Interviewer: What chemical problem does this site on the Roadblock/LAMTOR2 domain-containing protein from Nitrosarchaeum sp. pose?

Designer: Greasy side chains lie among acidic and basic ones, on helices and the chain's ends. A binder must cover the former while accommodating both charges. All structures and binding effects here are computed, not measured.

Interviewer: The target is: MISYDEICEVLLRVDPSIRYVGILDGEKITFRKRTGLYSLLNTSENVKSATHALMRWQSRRVFAAKFGMPLYAMAEYKLIKRVTMQLKGNVILLVSMDKDAPHDKIIKKLLKIKEKLSTDT

The starting nanobody, numbered sequentially rather than by an antibody scheme, is: QVQLVESGGGPVEAGGSLRLSCAASGRTSDIGAMAWFRQAPGKEREFLSVLLPEFDLISIADSVKGRFTMSRDPAKITVYLQMNGLKPEDTAVYYCAAVNNNPFRGIFNPSKYDDWGQGTQVTVSS

The predicted pose of the binder on its target:
């Protein structure tokens, strides 16, 4: 199985507009950020942000019996865009990107890679 | 199995450019990743770049980003490494490698690649 560090490295390269890729597993966050990028959040803020993303994800699963499992969630801020996906169980992938990023194209690639990560074959 | 043949190496002056090619043959439809590595004398193999064809994704090592570019033939049977601004530190044997099926087994780790070319020598003089 590919490590969380390698997942973050791969996903960071999906598009040049990606700013940050993080994986929250329990209380541990593994991450990579675009080289030379000014960080908008410090370390404790990043953990808090990822924890809140997990809580929101679990809230979205409430209607899974009716809507199916959620595929992704996106928040668009004035300065950035952020995408949340479940990798497995309560492990959350968080991707932030530039405000003008081609998020539809990026999300499509992220979902395709996620499916391959889940497959043992 | 996939057979890989590198070409395009040779001597070059510092600041110069070279374009390496890797021609793949055999069971190429199953390739999950194709990568460039290099090995300088006395050093471990170093990851340079990787193509994941299924995702149309190329990743380049930070150490050579801006100088090296990976690309592929539209037919997807040949990959290239364009090397610009070459330095004496780039002197090494350059290898093409491939892994079949699911590439997410450690794509930056040379030990996870199944098929290797013979390598092509790049020698950068000062």
């Amino acid at each position: 199985m590919i490590s969380y560090d390698e997942i973050c490295e791969v996903l960071l390269r999906v598009d040049p507009s990606i700013r940050y890729v993080g994986i929250l597993d329990g209380e541990k966050i593994t991450f990579r950020k675009r080289t030379g990028l000014y960080s908008l959040l410090n370390t404790s803020e990043n953990v808090k942000s990822a924890t809140h993303a997990l809580m929101r994800w679990q809230s979205r699963r409430v209607f899974a019996a009716k809507f199916g499992m959620p595929l992704y969630a996106m928040a668009e801020y004035k300065l950035i865009k952020r995408v949340t996906m479940q990798l497995k169980g309560n492990v959350i992938l968080l991707v932030s990107m530039d405000k003008d990023a081609p998020h539809d194209k990026i999300i499509k690639k992220l979902l395709k890679i996620k499916e391959k990560l889940s497959t043992d074959t | 199995q996939v057979q890989l043949v590198e070409s395009g190496g040779g001597p070059v002056e510092a600041g110069g450019s070279l374009r390496l090619s890797c021609a793949a043959s055999g069971r190429t439809s199953d390739i999950g990743a194709m990568a460039w590595f290099r090995q300088a004398p006395g050093k471990e193999r170093e990851f340079l770049s990787v193509l994941l064809p299924e995702f149309d994704l190329i990743s380049i090592a930070d150490s050579v980003k801006g100088r090296f570019t990976m690309s592929r033939d539209p037919a997807k049977i040949t990959v290239y490494l364009q090397m610009n601004g070459l330095k004496p530190e780039d002197t090494a044997v350059y290898y093409c490698a491939a892994v079949n099926n699911n590439p997410f087994r450690g794509i930056f780790n040379p030990s996870k690649y199944d098929d290797w070319g013979q390598g092509t020598q790049v020698t950068v003089s000062s």

Changes are always in the nanobody, and each variant is compared with the reference, the best design so far. What about S59→R, in CDR2, where serine hydrogen-bonds to the target's R13?

Designer: It scores far below the starting design, with no reliable pose. Two arginines side by side may repel.

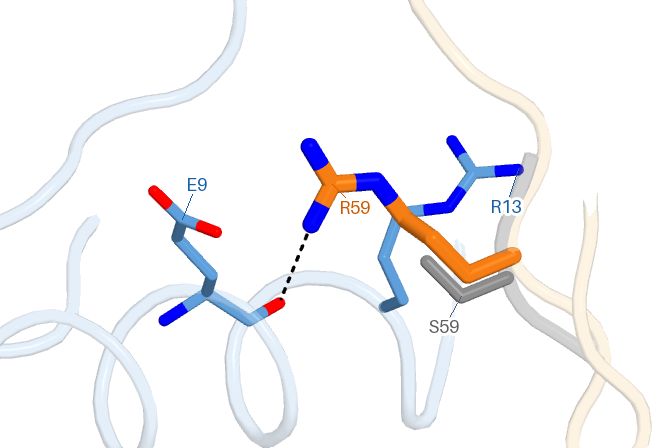
S59→R near target E9 and R13, with the old side chain gray, the new orange and target residues blue. Each close-up shows one of several predicted models, with close polar atoms joined by dashes; some don't hold up in repeat predictions, and the text doesn't count them.

Interviewer: And L57→W/R105→H? CDR2's L57 rests on target V10 and V14; CDR3's R105 has no stable partner.

Designer: It ranks much worse. Its placement is uncertain, so contacts cannot explain why.

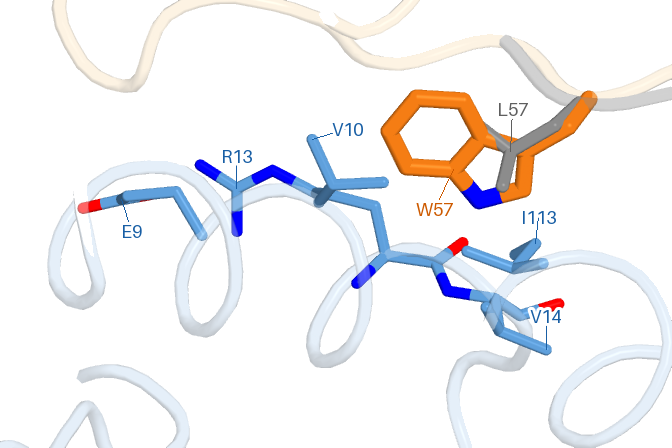
L57→W overlaid on the earlier pose, with target E9, V10, R13 and V14.

Interviewer: F55→H/L57→I/N102→E? Besides L57's valine contacts, CDR2's F55 lies against target K112, I113 and K116, and CDR3's N102 hydrogen-bonds to the target backbone at K116 and T119.

Designer: Predicted binding is sharply reduced, and docking is unresolved. Histidine may cover I113 poorly, but the three changes are inseparable.

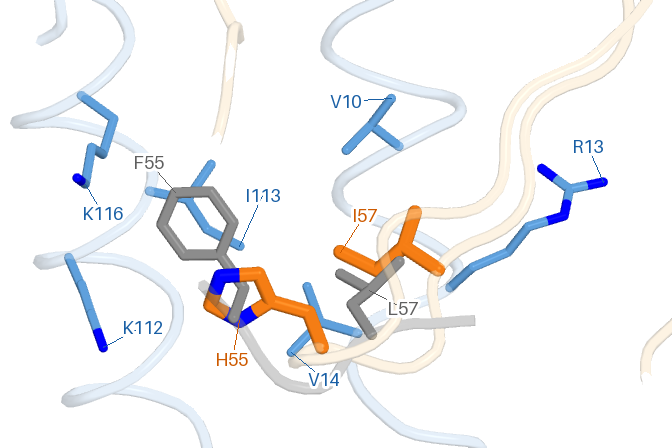
F55→H/L57→I near target V10, V14, K112, I113 and K116.

Interviewer: N102→G/F104→L/I107→L, all in CDR3? N102 holds those backbone bonds, F104 covers target I2, I113, K116 and L117, and I107 meets V10.

Designer: This is a far poorer predicted binder, without a dependable pose. Losing both amide and ring plausibly loosens the loop's grip.

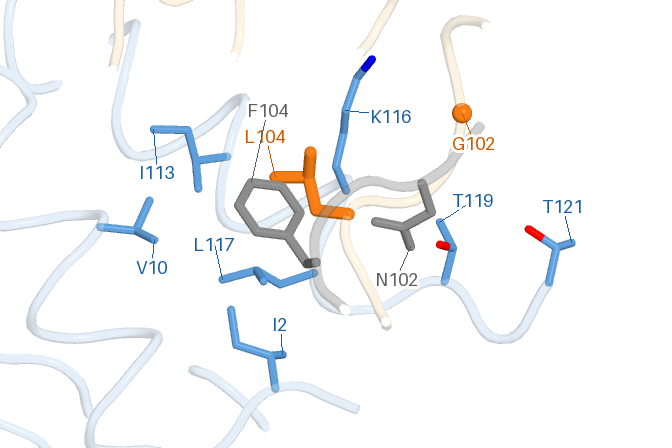
F104→L/N102→G near target I2, I113, K116, L117 and T119.

Interviewer: F55→D/I58→W/N102→Q? That replaces the ring on target I113, a CDR2 residue grazing R13, and the backbone-bonding amide.

Designer: It is greatly inferior by the score, and no clear complex emerges. Charge beside I113 is one suspect.

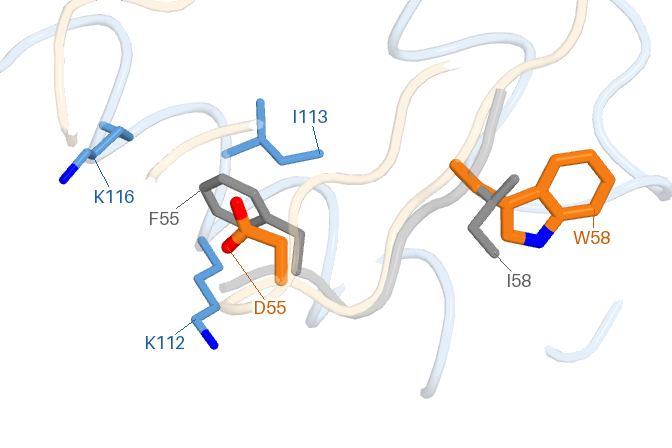
F55→D/I58→W overlaid on the earlier pose, with target K112, I113 and K116.

Interviewer: D56→Q/S59→D? CDR2's D56 makes a backbone hydrogen bond with target K109, while S59 bonds to R13.

Designer: It ranks far worse, with no settled pose. An acid beside R13 sounds attractive, so the cause is unclear.

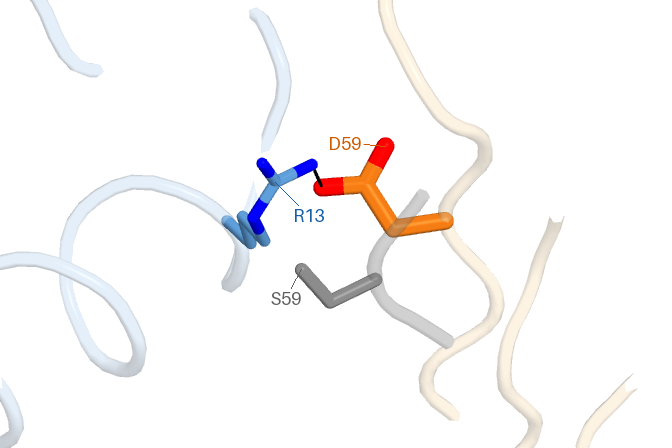
S59→D beside target R13.

Interviewer: L57→P/S59→T/F108→W? L57 touches the target's valines, S59 its R13, and CDR3's F108 its E6 and E9.

Designer: The variant scores far below the reference and cannot be placed confidently. Proline might distort CDR2, though nothing isolates it.

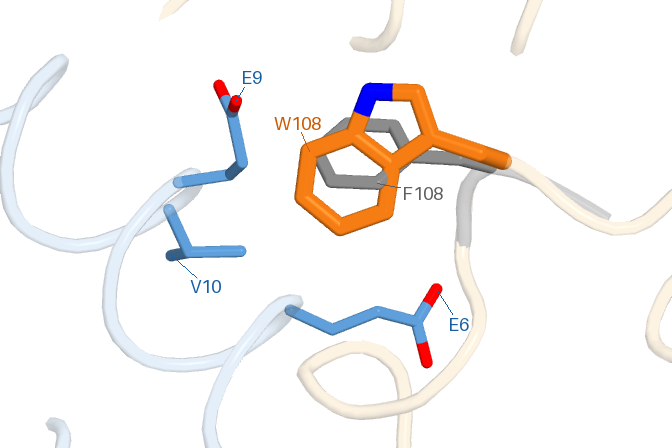
F108→W overlaid on the earlier pose, with target E6, E9 and V10.

Interviewer: L57→W/F108→Y, replacing the leucine on target V10 and V14 and the ring on E6 and E9?

Designer: Predicted binding is improved, and this becomes the reference. The pose shifts: W57 spans target E6, E9, V10 and R13, hydrogen-bonding to E9, while Y108 hydrogen-bonds to E6. Rings bearing hydrogen-bond donors probably suit this partly greasy, partly acidic helix, although W57 fared badly with a different partner change.

The binder's F55 leaves target K112 and K116 for V10 and V14. Its D56 gains a backbone bond with R13, and its framework D62 loses a salt bridge to that arginine.

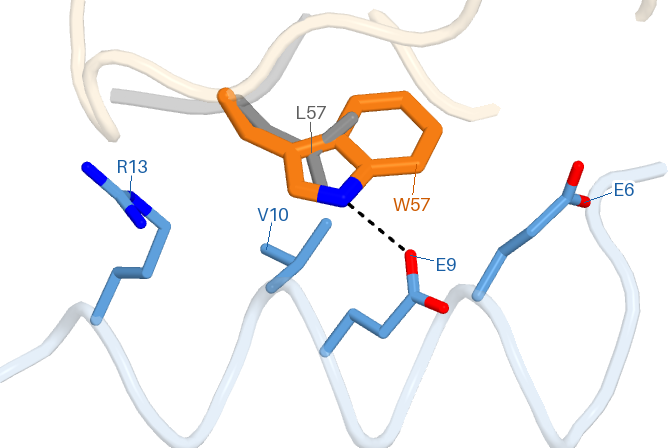
L57→W with target E6, E9, V10 and R13, the old binder overlaid on the new pose.

Interviewer: S59→H/N102→L? S59 now only brushes target E6; N102 lies against K116 and bonds to its backbone.

Designer: It ranks worse. H59 hydrogen-bonds to E6 and the binder's Y108 reaches target M1, but L102 hardly meets K116. Losing the amide's bond may outweigh those gains.

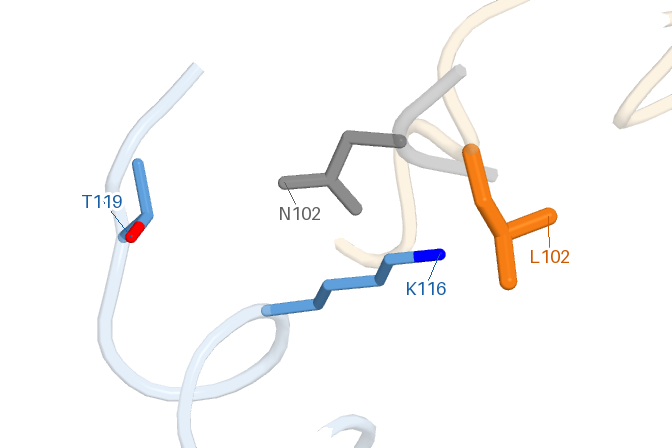
N102→L near target K116 and T119.

Interviewer: F55→D alone, where the ring now covers target V10, V14 and I113?

Designer: Predicted binding is greatly reduced, leaving no trustworthy pose. This single change suggests that the hydrophobic patch needs nonpolar cover and resists a buried charge.

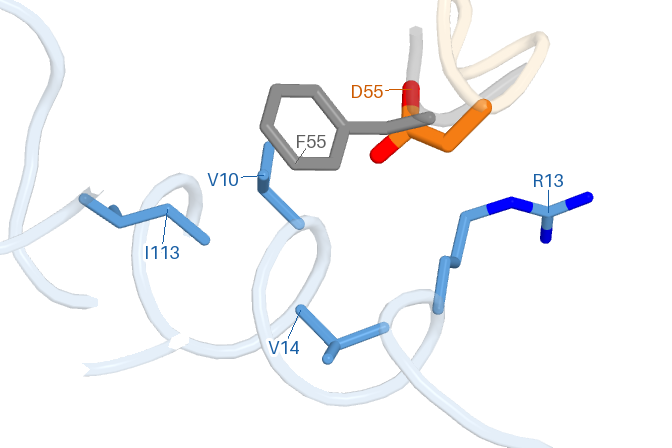
F55→D overlaid on the earlier pose, with target V10, R13, V14 and I113.

Interviewer: E54→Y/F55→H? CDR2's E54 skims target K116, and F55 covers that same patch.

Designer: It is much inferior by the score, with uncertain docking. Histidine is aromatic but perhaps too polar here; the tyrosine could also contribute.

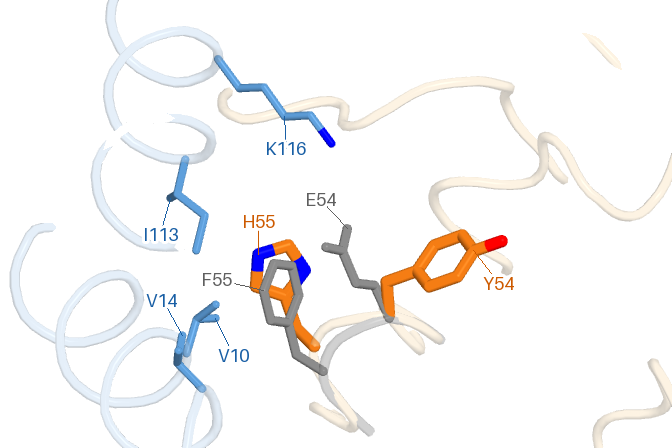
E54→Y/F55→H overlaid on the earlier pose, with target V10, V14, I113 and K116.

Interviewer: S59→R again, with the serine now just brushing target E6?

Designer: It scores far above the reference and replaces it. R59 forms a salt bridge with E6, and the binder's R105 now reaches target T121. The earlier shift likely explains the reversal: this position faced a positive charge and now faces a negative one.

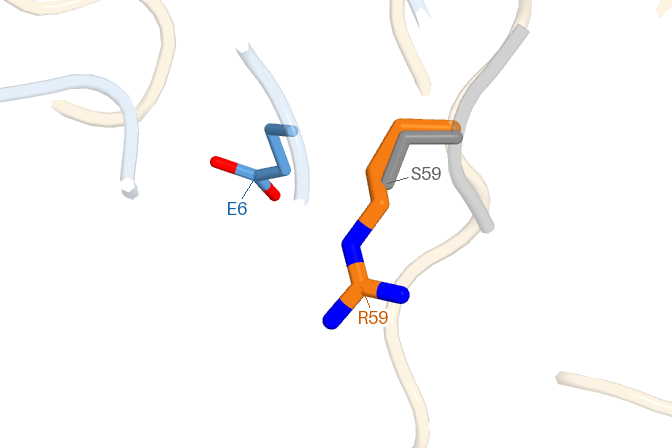
S59→R beside target E6.

Interviewer: D56→P? The aspartate has both a salt bridge and a backbone hydrogen bond with target R13.

Designer: That is a poorer predicted binder. Proline keeps the backbone bond but loses the salt bridge, and the neighboring F55 and W57 also lose contacts with R13. The acid probably helps hold that arginine against CDR2.

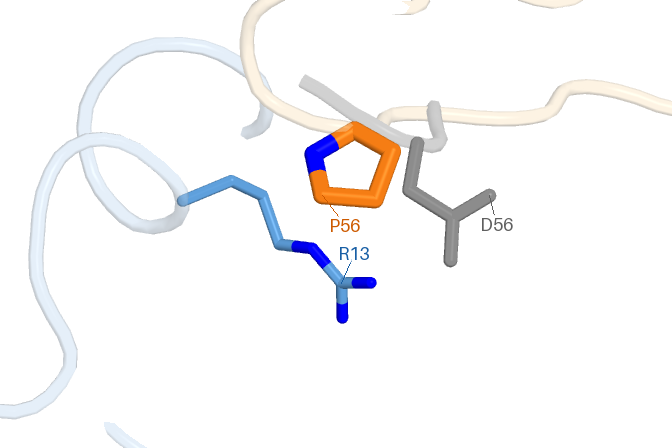
D56→P beside target R13.

Interviewer: L52→G/F55→S? CDR2's L52 grazes target V10; F55 covers the hydrophobic patch and has a backbone bond with R13.

Designer: It ranks far worse, without a credible pose. Two small residues presumably leave the patch uncovered.

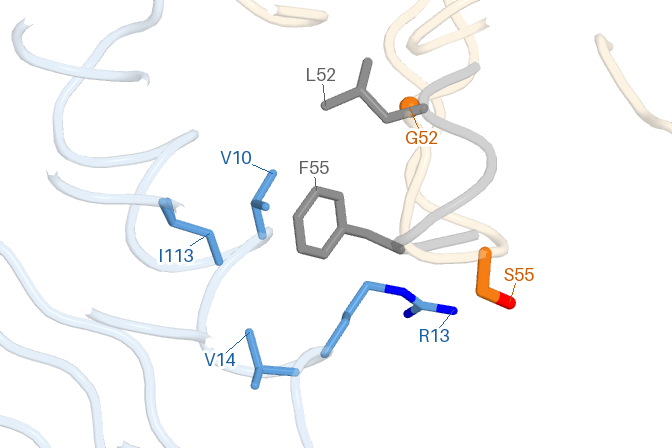
L52→G/F55→S overlaid on the earlier pose, with target V10, R13, V14 and I113.

Interviewer: L52→M/R105→H/K112→R? L52 skims target V10, R105 bonds to T121's backbone, and the binder's own K112, in CDR3, scarcely reaches T121.

Designer: Predicted binding is improved, so all three are carried forward. M52 settles on V10, and R112 hydrogen-bonds to T121's backbone. H105 nestles against target M1, L117, T119 and D120, bonding to the backbone at K116, L117 and T119. The binder's F104 gains a backbone-to-backbone bond with target I2, which I107 now touches.

A compact polar ring may fit between the target's chain ends, but the credit cannot be divided, and H105 also appeared in an earlier losing pair.

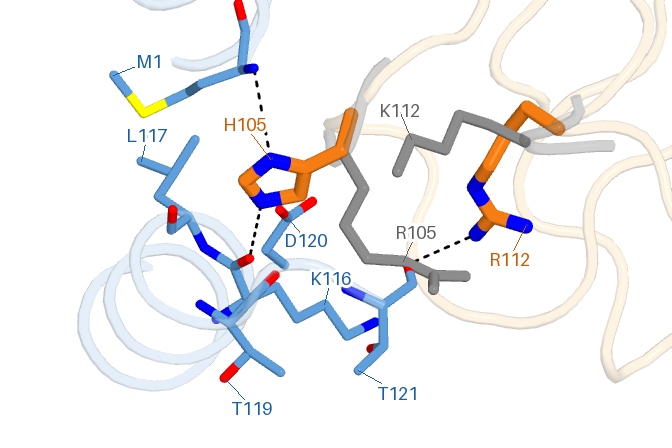
R105→H/K112→R near target M1, K116, L117, T119, D120 and T121.

Interviewer: W57→L/N102→D/H105→R? W57 spans the target helix from E6 to R13, N102 bonds to the backbone at K116 and T119, and H105 has the contacts just described.

Designer: It scores far below the reference. L57 touches only E9, and D102 has no lasting contact. R105 gains a salt bridge with D120 but keeps only the T119 backbone bond. The binder's M52 and F55 lose target V10 and V14, respectively. Lost packing probably matters, and aspartate cannot donate hydrogen bonds to backbone carbonyls as asparagine can.

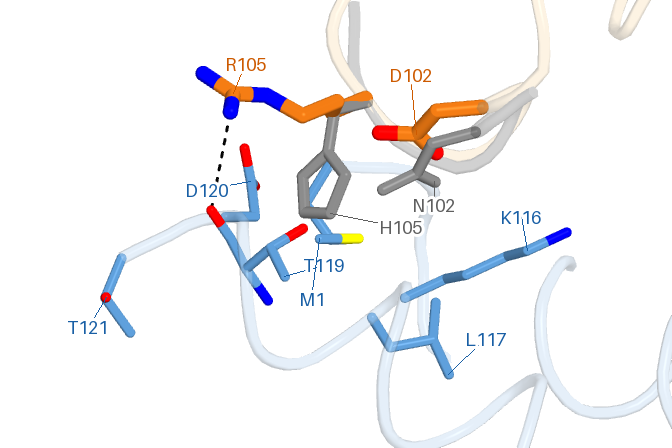
H105→R/N102→D near target M1, K116, L117, T119 and D120.

Interviewer: Which design is best overall?

Designer: The one carrying L52→M/L57→W/S59→R/R105→H/F108→Y/K112→R. It ranks far better than the start, with a confidently predicted interface.

Its sequence is: QVQLVESGGGPVEAGGSLRLSCAASGRTSDIGAMAWFRQAPGKEREFLSVLMPEFDWIRIADSVKGRFTMSRDPAKITVYLQMNGLKPEDTAVYYCAAVNNNPFHGIYNPSRYDDWGQGTQVTVSS

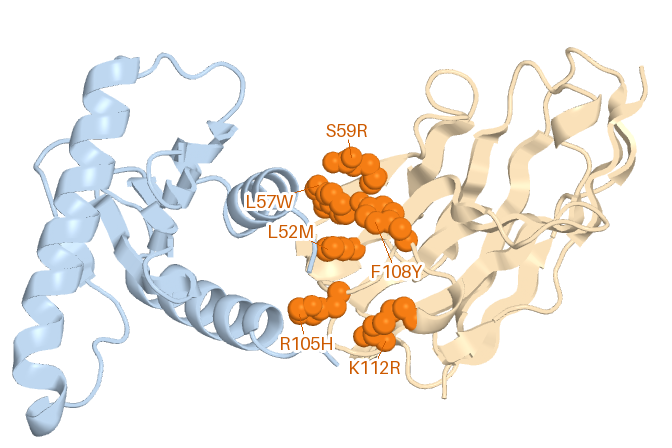
The final complex, with the target pale blue, the binder pale orange and changed side chains as orange spheres.

Interviewer: What does this target want from a binder?

Designer: The predictions favor hydrophobic cover edged with matched polar groups. In CDR2, that means F55 over target V10, V14 and I113, with M52 alongside, a large ring at 57, an acid at 56 for target R13, and arginine at 59 for E6 and E9.

In CDR3, they favor F104 over target I2, I113 and L117, Y108 bonding to E6, and hydrogen-bond donors at 102, 105 and 112 for the target's C-terminal backbone. Several of these preferences rest on combined changes.

They disfavor small or polar residues at binder position 55, proline at 56, giving up the asparagine at 102, and a positive charge facing the target's R13.